User: The site has a tryptophan on one of its helices, with a lysine and an arginine nearby. The target is CcmA, the heme-transporting ATPase of cytochrome c biogenesis, from an unclassified Porticoccaceae bacterium.

Target sequence, possibly a single domain: MLFWHNYCPSFLQEFSLSVTILSLKNLSFNRNEKPVFDPIDLEINEGDLVHIKGANGSGKTTLLRILVGLLQPSSGSIKYQGVDLQACLYDYFSNITYVGHNSAVKNSLTVFENLCWMSGENKLVDSHINTLETFGLLNQKDSLCGELSAGQKRKVALTRILLNDSKIWFLDEPMNALDSQGVSILKKAMEKHKNNQGIVVFASHQDVMEGDVKKILIRNTIH

Starting minibinder, 64 residues: MKKFKKFIKKEIKELLKELKEKEKEDHDFSRIISILEKLLKNNNKKSKRQLAFIIDLASDFFQE

How does the binder sit?

Model: Every structure and binding outcome here is computed, not measured. The binder's first and third helices flank that tryptophan, the target's W117, while its second and third cover the target's L70, Y90 and F93. Swapped residues are always the binder's, and the partners they touch are the target's. Each mutant is compared with the template, the best design so far.

User: In the first helix I8 touches W117, and in the third F53 lies against F93 and I96. Is I8V/F53L predicted to bind weaker than the template, or stronger?

Model: Probably neither; the predictions are roughly equal. Both smaller side chains keep the same partners, suggesting that position 53 needs hydrophobic bulk more than a ring.

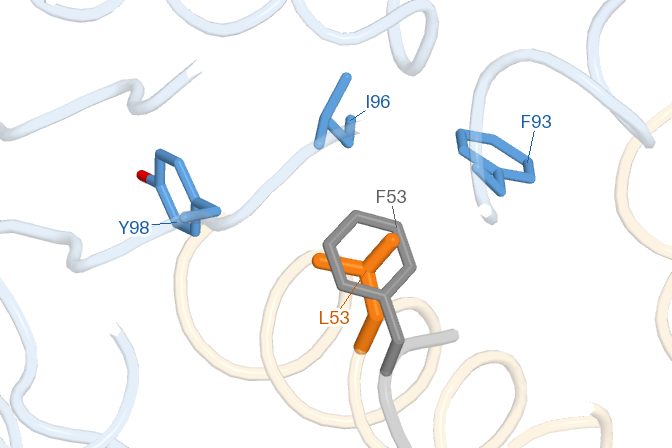
F53L beside the target's F93, I96 and Y98, with the old side chain gray, the new one orange and target residues blue. In every panel, a dashed line is a polar contact in that particular model; a bond that most other predictions lack is treated as absent in the text.

User: I35, in the second helix, touches L89, Y90 and F93. D56, in the third, touches A104, hydrogen-bonds to W117 and forms salt bridges with K106 and R160. Any expected binding penalty from I35L/D56Y?

Model: Yes, a large predicted penalty. L35 keeps its partners. Y56 hydrogen-bonds to R160 and the S103 backbone, but loses both salt bridges and the W117 bond. Removing an acid from between basic residues is the likelier cause.

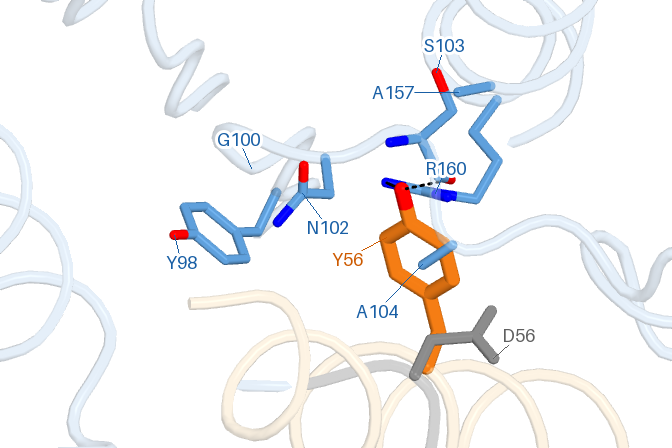
D56Y with the target's S103, A104 and R160.

User: On the third helix, R49 touches S119 and hydrogen-bonds to N164 and the I96 backbone. D60 pairs with R65 and hydrogen-bonds to Y98. How does R49E/D60E stack up against the template?

Model: Behind it, as modelled, and the pose shifts. E49 loses those hydrogen bonds, while the longer E60 leaves R65 for the G100 backbone. Either swap could be responsible.

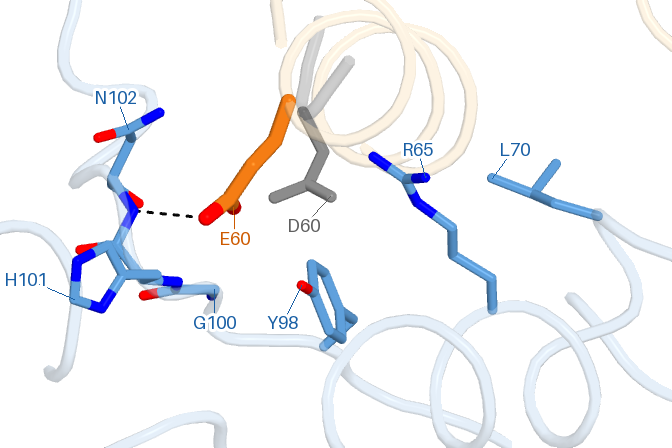
D60E with the target's R65, Y98 and G100.

User: K3, near the N-terminus, has no lasting partner, while D56 bridges K106 and R160. Is K3R/D56R expected to lose affinity?

Model: Yes, predicted affinity falls sharply. R3 stays unengaged. R56 bonds to the W117 and M118 backbone, but places positive charge close to R160. Repulsion in place of attraction probably explains the loss.

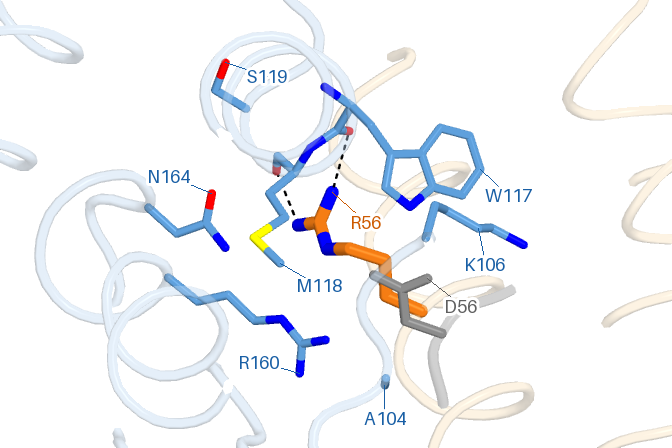
D56R with the target's K106, W117, M118 and R160.

User: F4, in the first helix, rests against W117, and Q63, in the tail, against N102. What do you predict F4Y/Q63S does to engagement?

Model: Probably no change. Y4 only grazes W117, and S63 still reaches N102. Neither original side chain seems essential in this template.

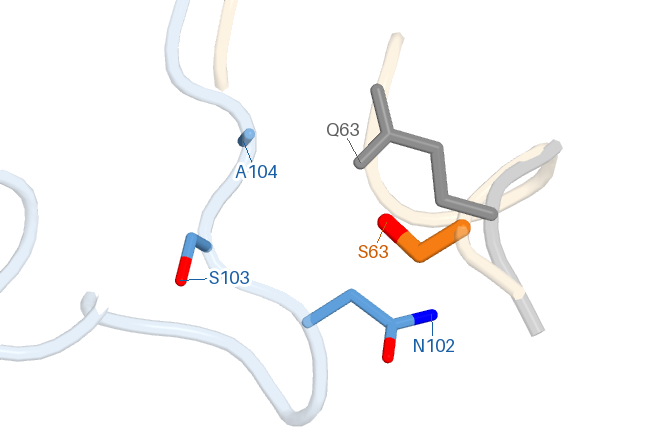
Q63S with the target's N102, S103 and A104.

User: D60 holds R65 and Y98, and the terminal E64 brushes H101. Is D60V/E64N a gain, a loss or a wash?

Model: A predicted wash. V60 gives up the salt bridge and lies against Y98 and A104, while N64 skims N102. Nonpolar contact may compensate, so charge at 60 appears optional.

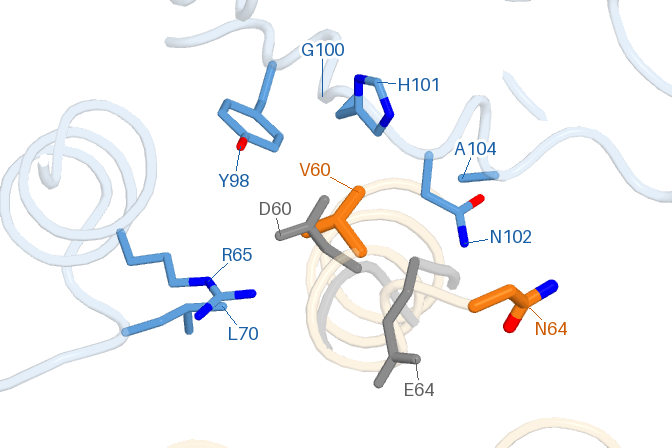
D60V and E64N with the target's R65, Y98, N102 and A104.

User: R49 bonds to N164 and the I96 backbone, and I55, on the same helix, touches W117. Is R49K/I55V expected to bind weaker or stronger?

Model: Roughly equally, by prediction. K49 loses the backbone bond but keeps N164, and V55 still meets W117. Since lysine is tolerated and the glutamate mutant is worse, position 49 may prefer a long hydrogen-bond donor.

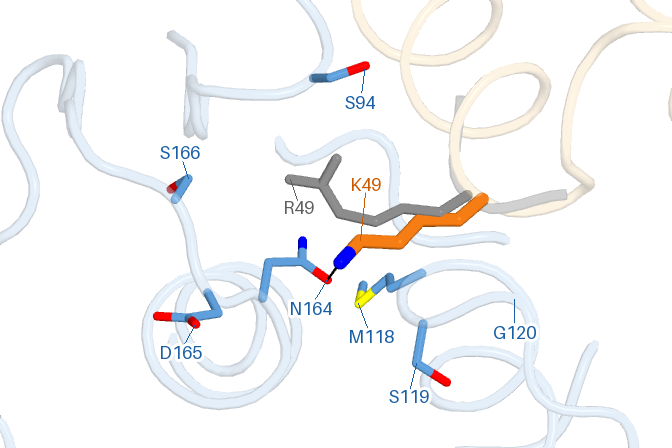
R49K with the target's S119 and N164.

User: K2, at the N-terminus, has no regular partner, and F7, in the first helix, touches K106 and W117. Does K2I/F7L carry a penalty?

Model: None; it's a predicted bonus, and this mutant becomes the template. I2 settles against E113, C116 and W117, while L7 keeps the old partners. The binder's F4 also reaches G120, and its R31 gains L70 and Q72. Extra nonpolar cover around the tryptophan plausibly helps, though neither swap is tested alone.

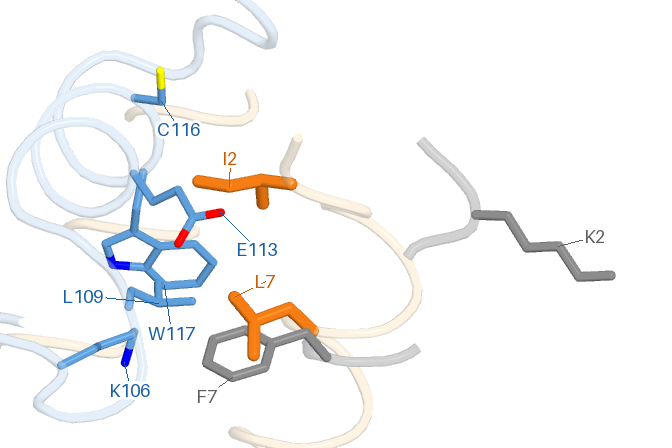
K2I and F7L with the target's K106, E113, C116 and W117.

User: The binder's R31, on the second helix, touches L70 and hydrogen-bonds to Q72, Q86 and the G69 backbone. D60 pairs with R65. Where does R31K/D60E stand against the new template?

Model: Behind it in predicted binding. K31 retains only Q86. E60 finds the G100 and H101 backbone but loses the salt bridge, and the binder's I2 leaves C116 and W117. Lysine probably cannot reproduce arginine's spread of hydrogen bonds, though E60 may contribute.

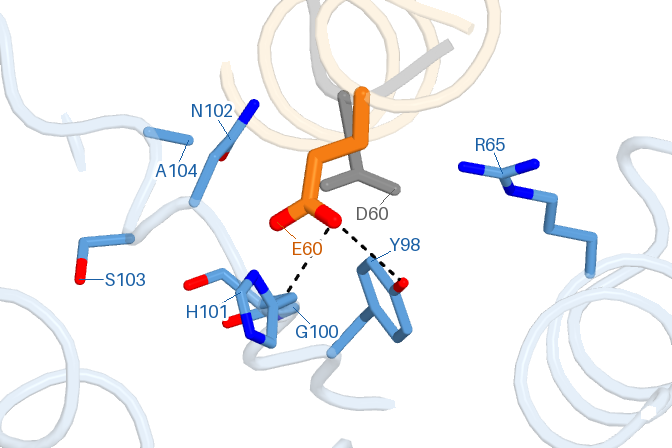
D60E with the target's R65, Y98, G100 and H101.

User: E11, in the first helix, forms a salt bridge with K106. F61, ending the third, lies against R65 and L70. Is computed affinity lost with E11G/F61Q?

Model: No, predicted affinity is preserved. G11 loses the bridge, while Q61 keeps both partners and adds a hydrogen bond to R65. The bridge may matter little, or the changes may offset each other.

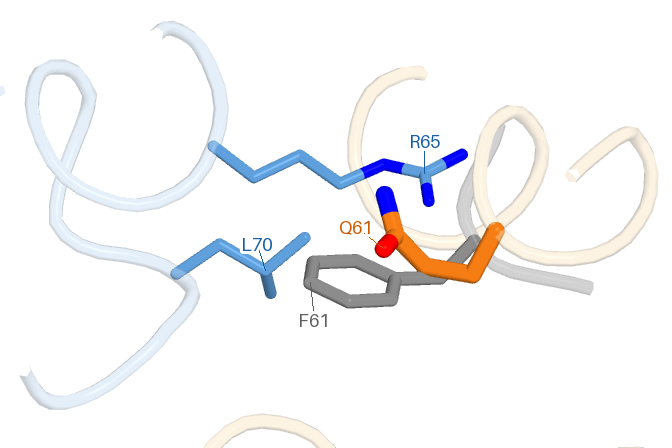
F61Q with the target's R65 and L70.

User: I2 covers E113, C116 and W117, and A52, on the third helix, also touches W117. What follows for predicted engagement from I2M/A52G?

Model: The model points to weaker engagement. M2 finds no stable contact, and G52 hardly reaches W117. Both thin the cover on the tryptophan, a likely cost, and glycine may also loosen the helix.

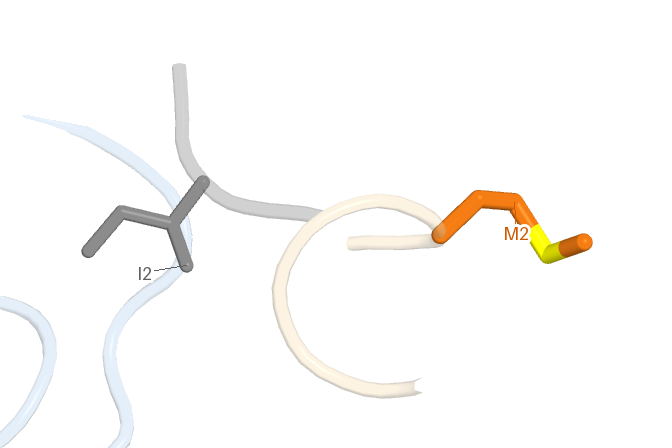
I2M, with the old binder laid onto the new pose and no target residue close enough to draw.

User: The binder's R31 bonds to G69, Q72 and Q86, and its neighbor I32 touches L70. A quick check on R31K/I32V: gain, loss or wash?

Model: A predicted loss. K31 merely touches Q86, V32 moves to F93, and the binder's I2 slips off W117. Two lower-ranked mutants now share R31K, which points toward the arginine without isolating it.

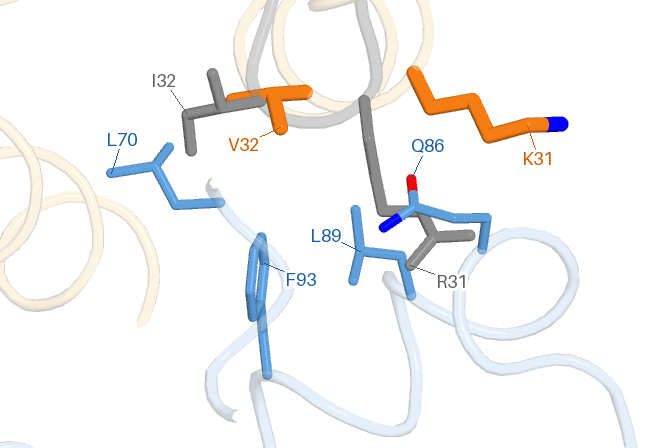
R31K and I32V with the target's L70, Q86 and F93, the old binder laid onto the new pose.

User: F4 now touches W117, G120 and N122. D56 bonds to W117 and bridges K106 and R160. Is F4L/D56E predicted to bind weaker than the template, or stronger?

Model: Weaker, by prediction. L4 keeps its partners and adds E121. E56 holds W117 and R160 but loses K106, and the binder's I2 leaves W117. Aspartate's shorter reach may suit this spot, so charge alone may not suffice.

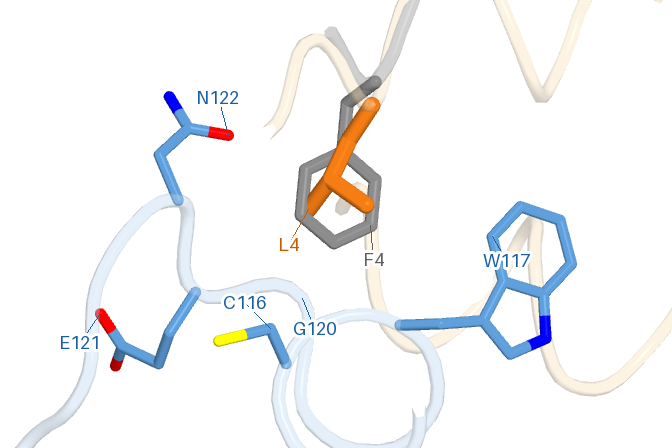
F4L with the target's W117, G120, E121 and N122.

User: L39, in the second helix, grazes Y90. K48, in the third, touches G120 and hydrogen-bonds to N122. Any penalty from L39N/K48Y?

Model: None predicted, and no bonus either. N39 hydrogen-bonds to Y90, while Y48 has no consistent partner. The gain may balance the loss, or both positions may be peripheral.

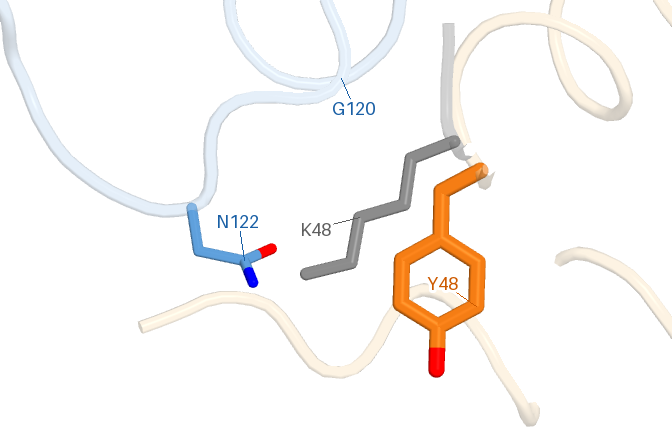
K48Y with the target's G120 and N122.

User: The binder's R31 spans G69, Q72 and Q86, and F61 touches R65 and L70. How does R31N/F61Y compare with the template?

Model: It is predicted to fall behind. The short N31 bonds only to Q86, while Y61 keeps its partners and adds L71. The binder's I2 again leaves W117. Lost reach at 31 is the likelier reason, given the lysine mutants.

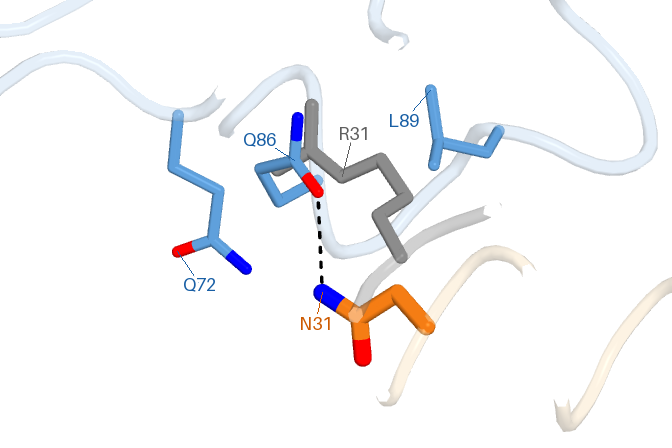
R31N with the target's Q72, Q86 and L89, the old binder laid onto the new pose.

User: E25, late in the first helix, has no persistent partner. D28, in the following loop, touches L71 and forms a salt bridge with the target's own R31. Does E25T/D28Q lose modelled affinity?

Model: No, it gains predicted affinity and becomes the template. T25 stays unengaged, and Q28 keeps L71 without the salt bridge. Farther away, the binder's S59, F62 and E64 pick up N102, while its R31 loses L70 and the bond to Q72. The contacts at the swapped positions don't explain the gain.

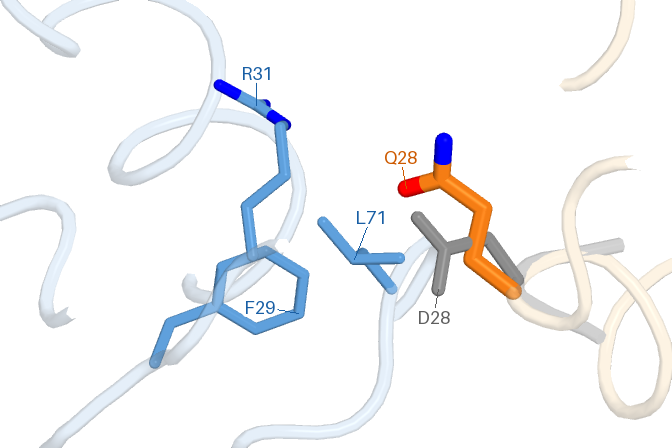
D28Q with the target's F29, R31 and L71.

User: In this template the binder's R31 bonds to Q86 and the G69 backbone. D60 holds R65, Y98 and the H101 and N102 backbone. What is R31K/D60E expected to do to engagement here?

Model: It is predicted to weaken it. K31 keeps only Q86. E60 touches Y98, G100 and A104 without its polar bonds, and the binder's S59 and F62 release N102. Since valine at 60 is tolerated, any harm from glutamate may reflect its length more than the lost bridge.

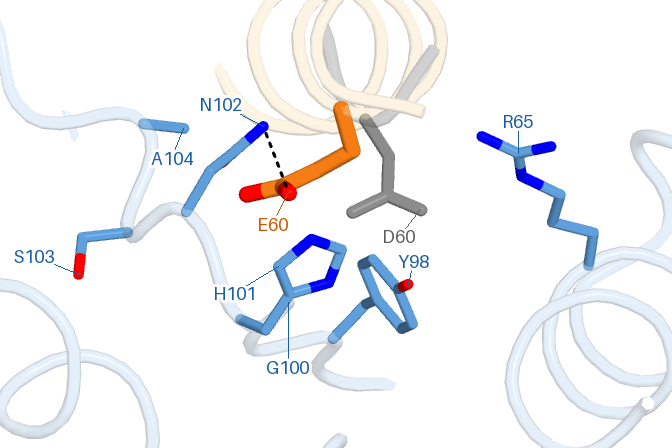
D60E with the target's R65, Y98, G100 and N102.

User: Which design is best overall?

Model: The one carrying K2I/F7L/E25T/D28Q, which has a confidently modelled interface and is predicted to bind better than the start.

Final sequence: MIKFKKLIKKEIKELLKELKEKEKTDHQFSRIISILEKLLKNNNKKSKRQLAFIIDLASDFFQE

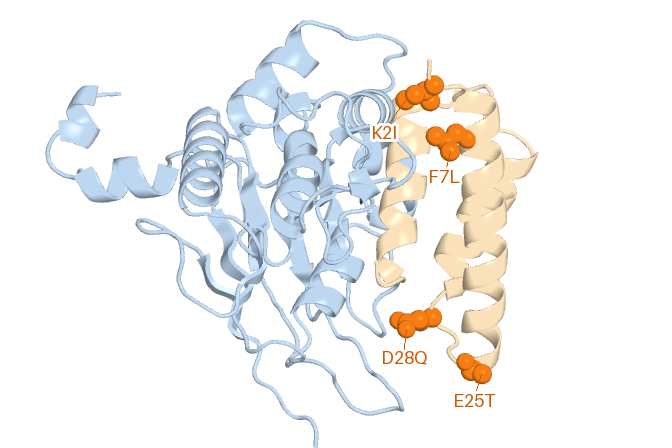
The final complex, with the target pale blue, the binder pale orange and side chains that differ from the start as orange spheres.

User: So what does this target want from a binder?

Model: The predictions favor aspartate at binder position 56, meeting the target's K106, R160 and W117, and arginine at 31, reaching the target's G69 backbone and Q86. They favor nonpolar cover around the target's W117 from binder positions 2, 4, 7, 8, 52 and 55, particularly isoleucine at 2 with alanine at 52. The binder's I32, F53, I54 and L57 cover the hydrophobic stretch around the target's L70, Y90 and F93, with leucine tolerated at 53. Arginine or lysine suits 49, aspartate or valine suits 60, and threonine at 25 with glutamine at 28 is favored as a pair.

The predictions argue most strongly against tyrosine or arginine at 56. They also disfavor mutants with glutamate at 49, 56 or 60, a shorter side chain at 31, or methionine at 2 with glycine at 52. Because the swaps all come in pairs, each single-position preference remains an inference.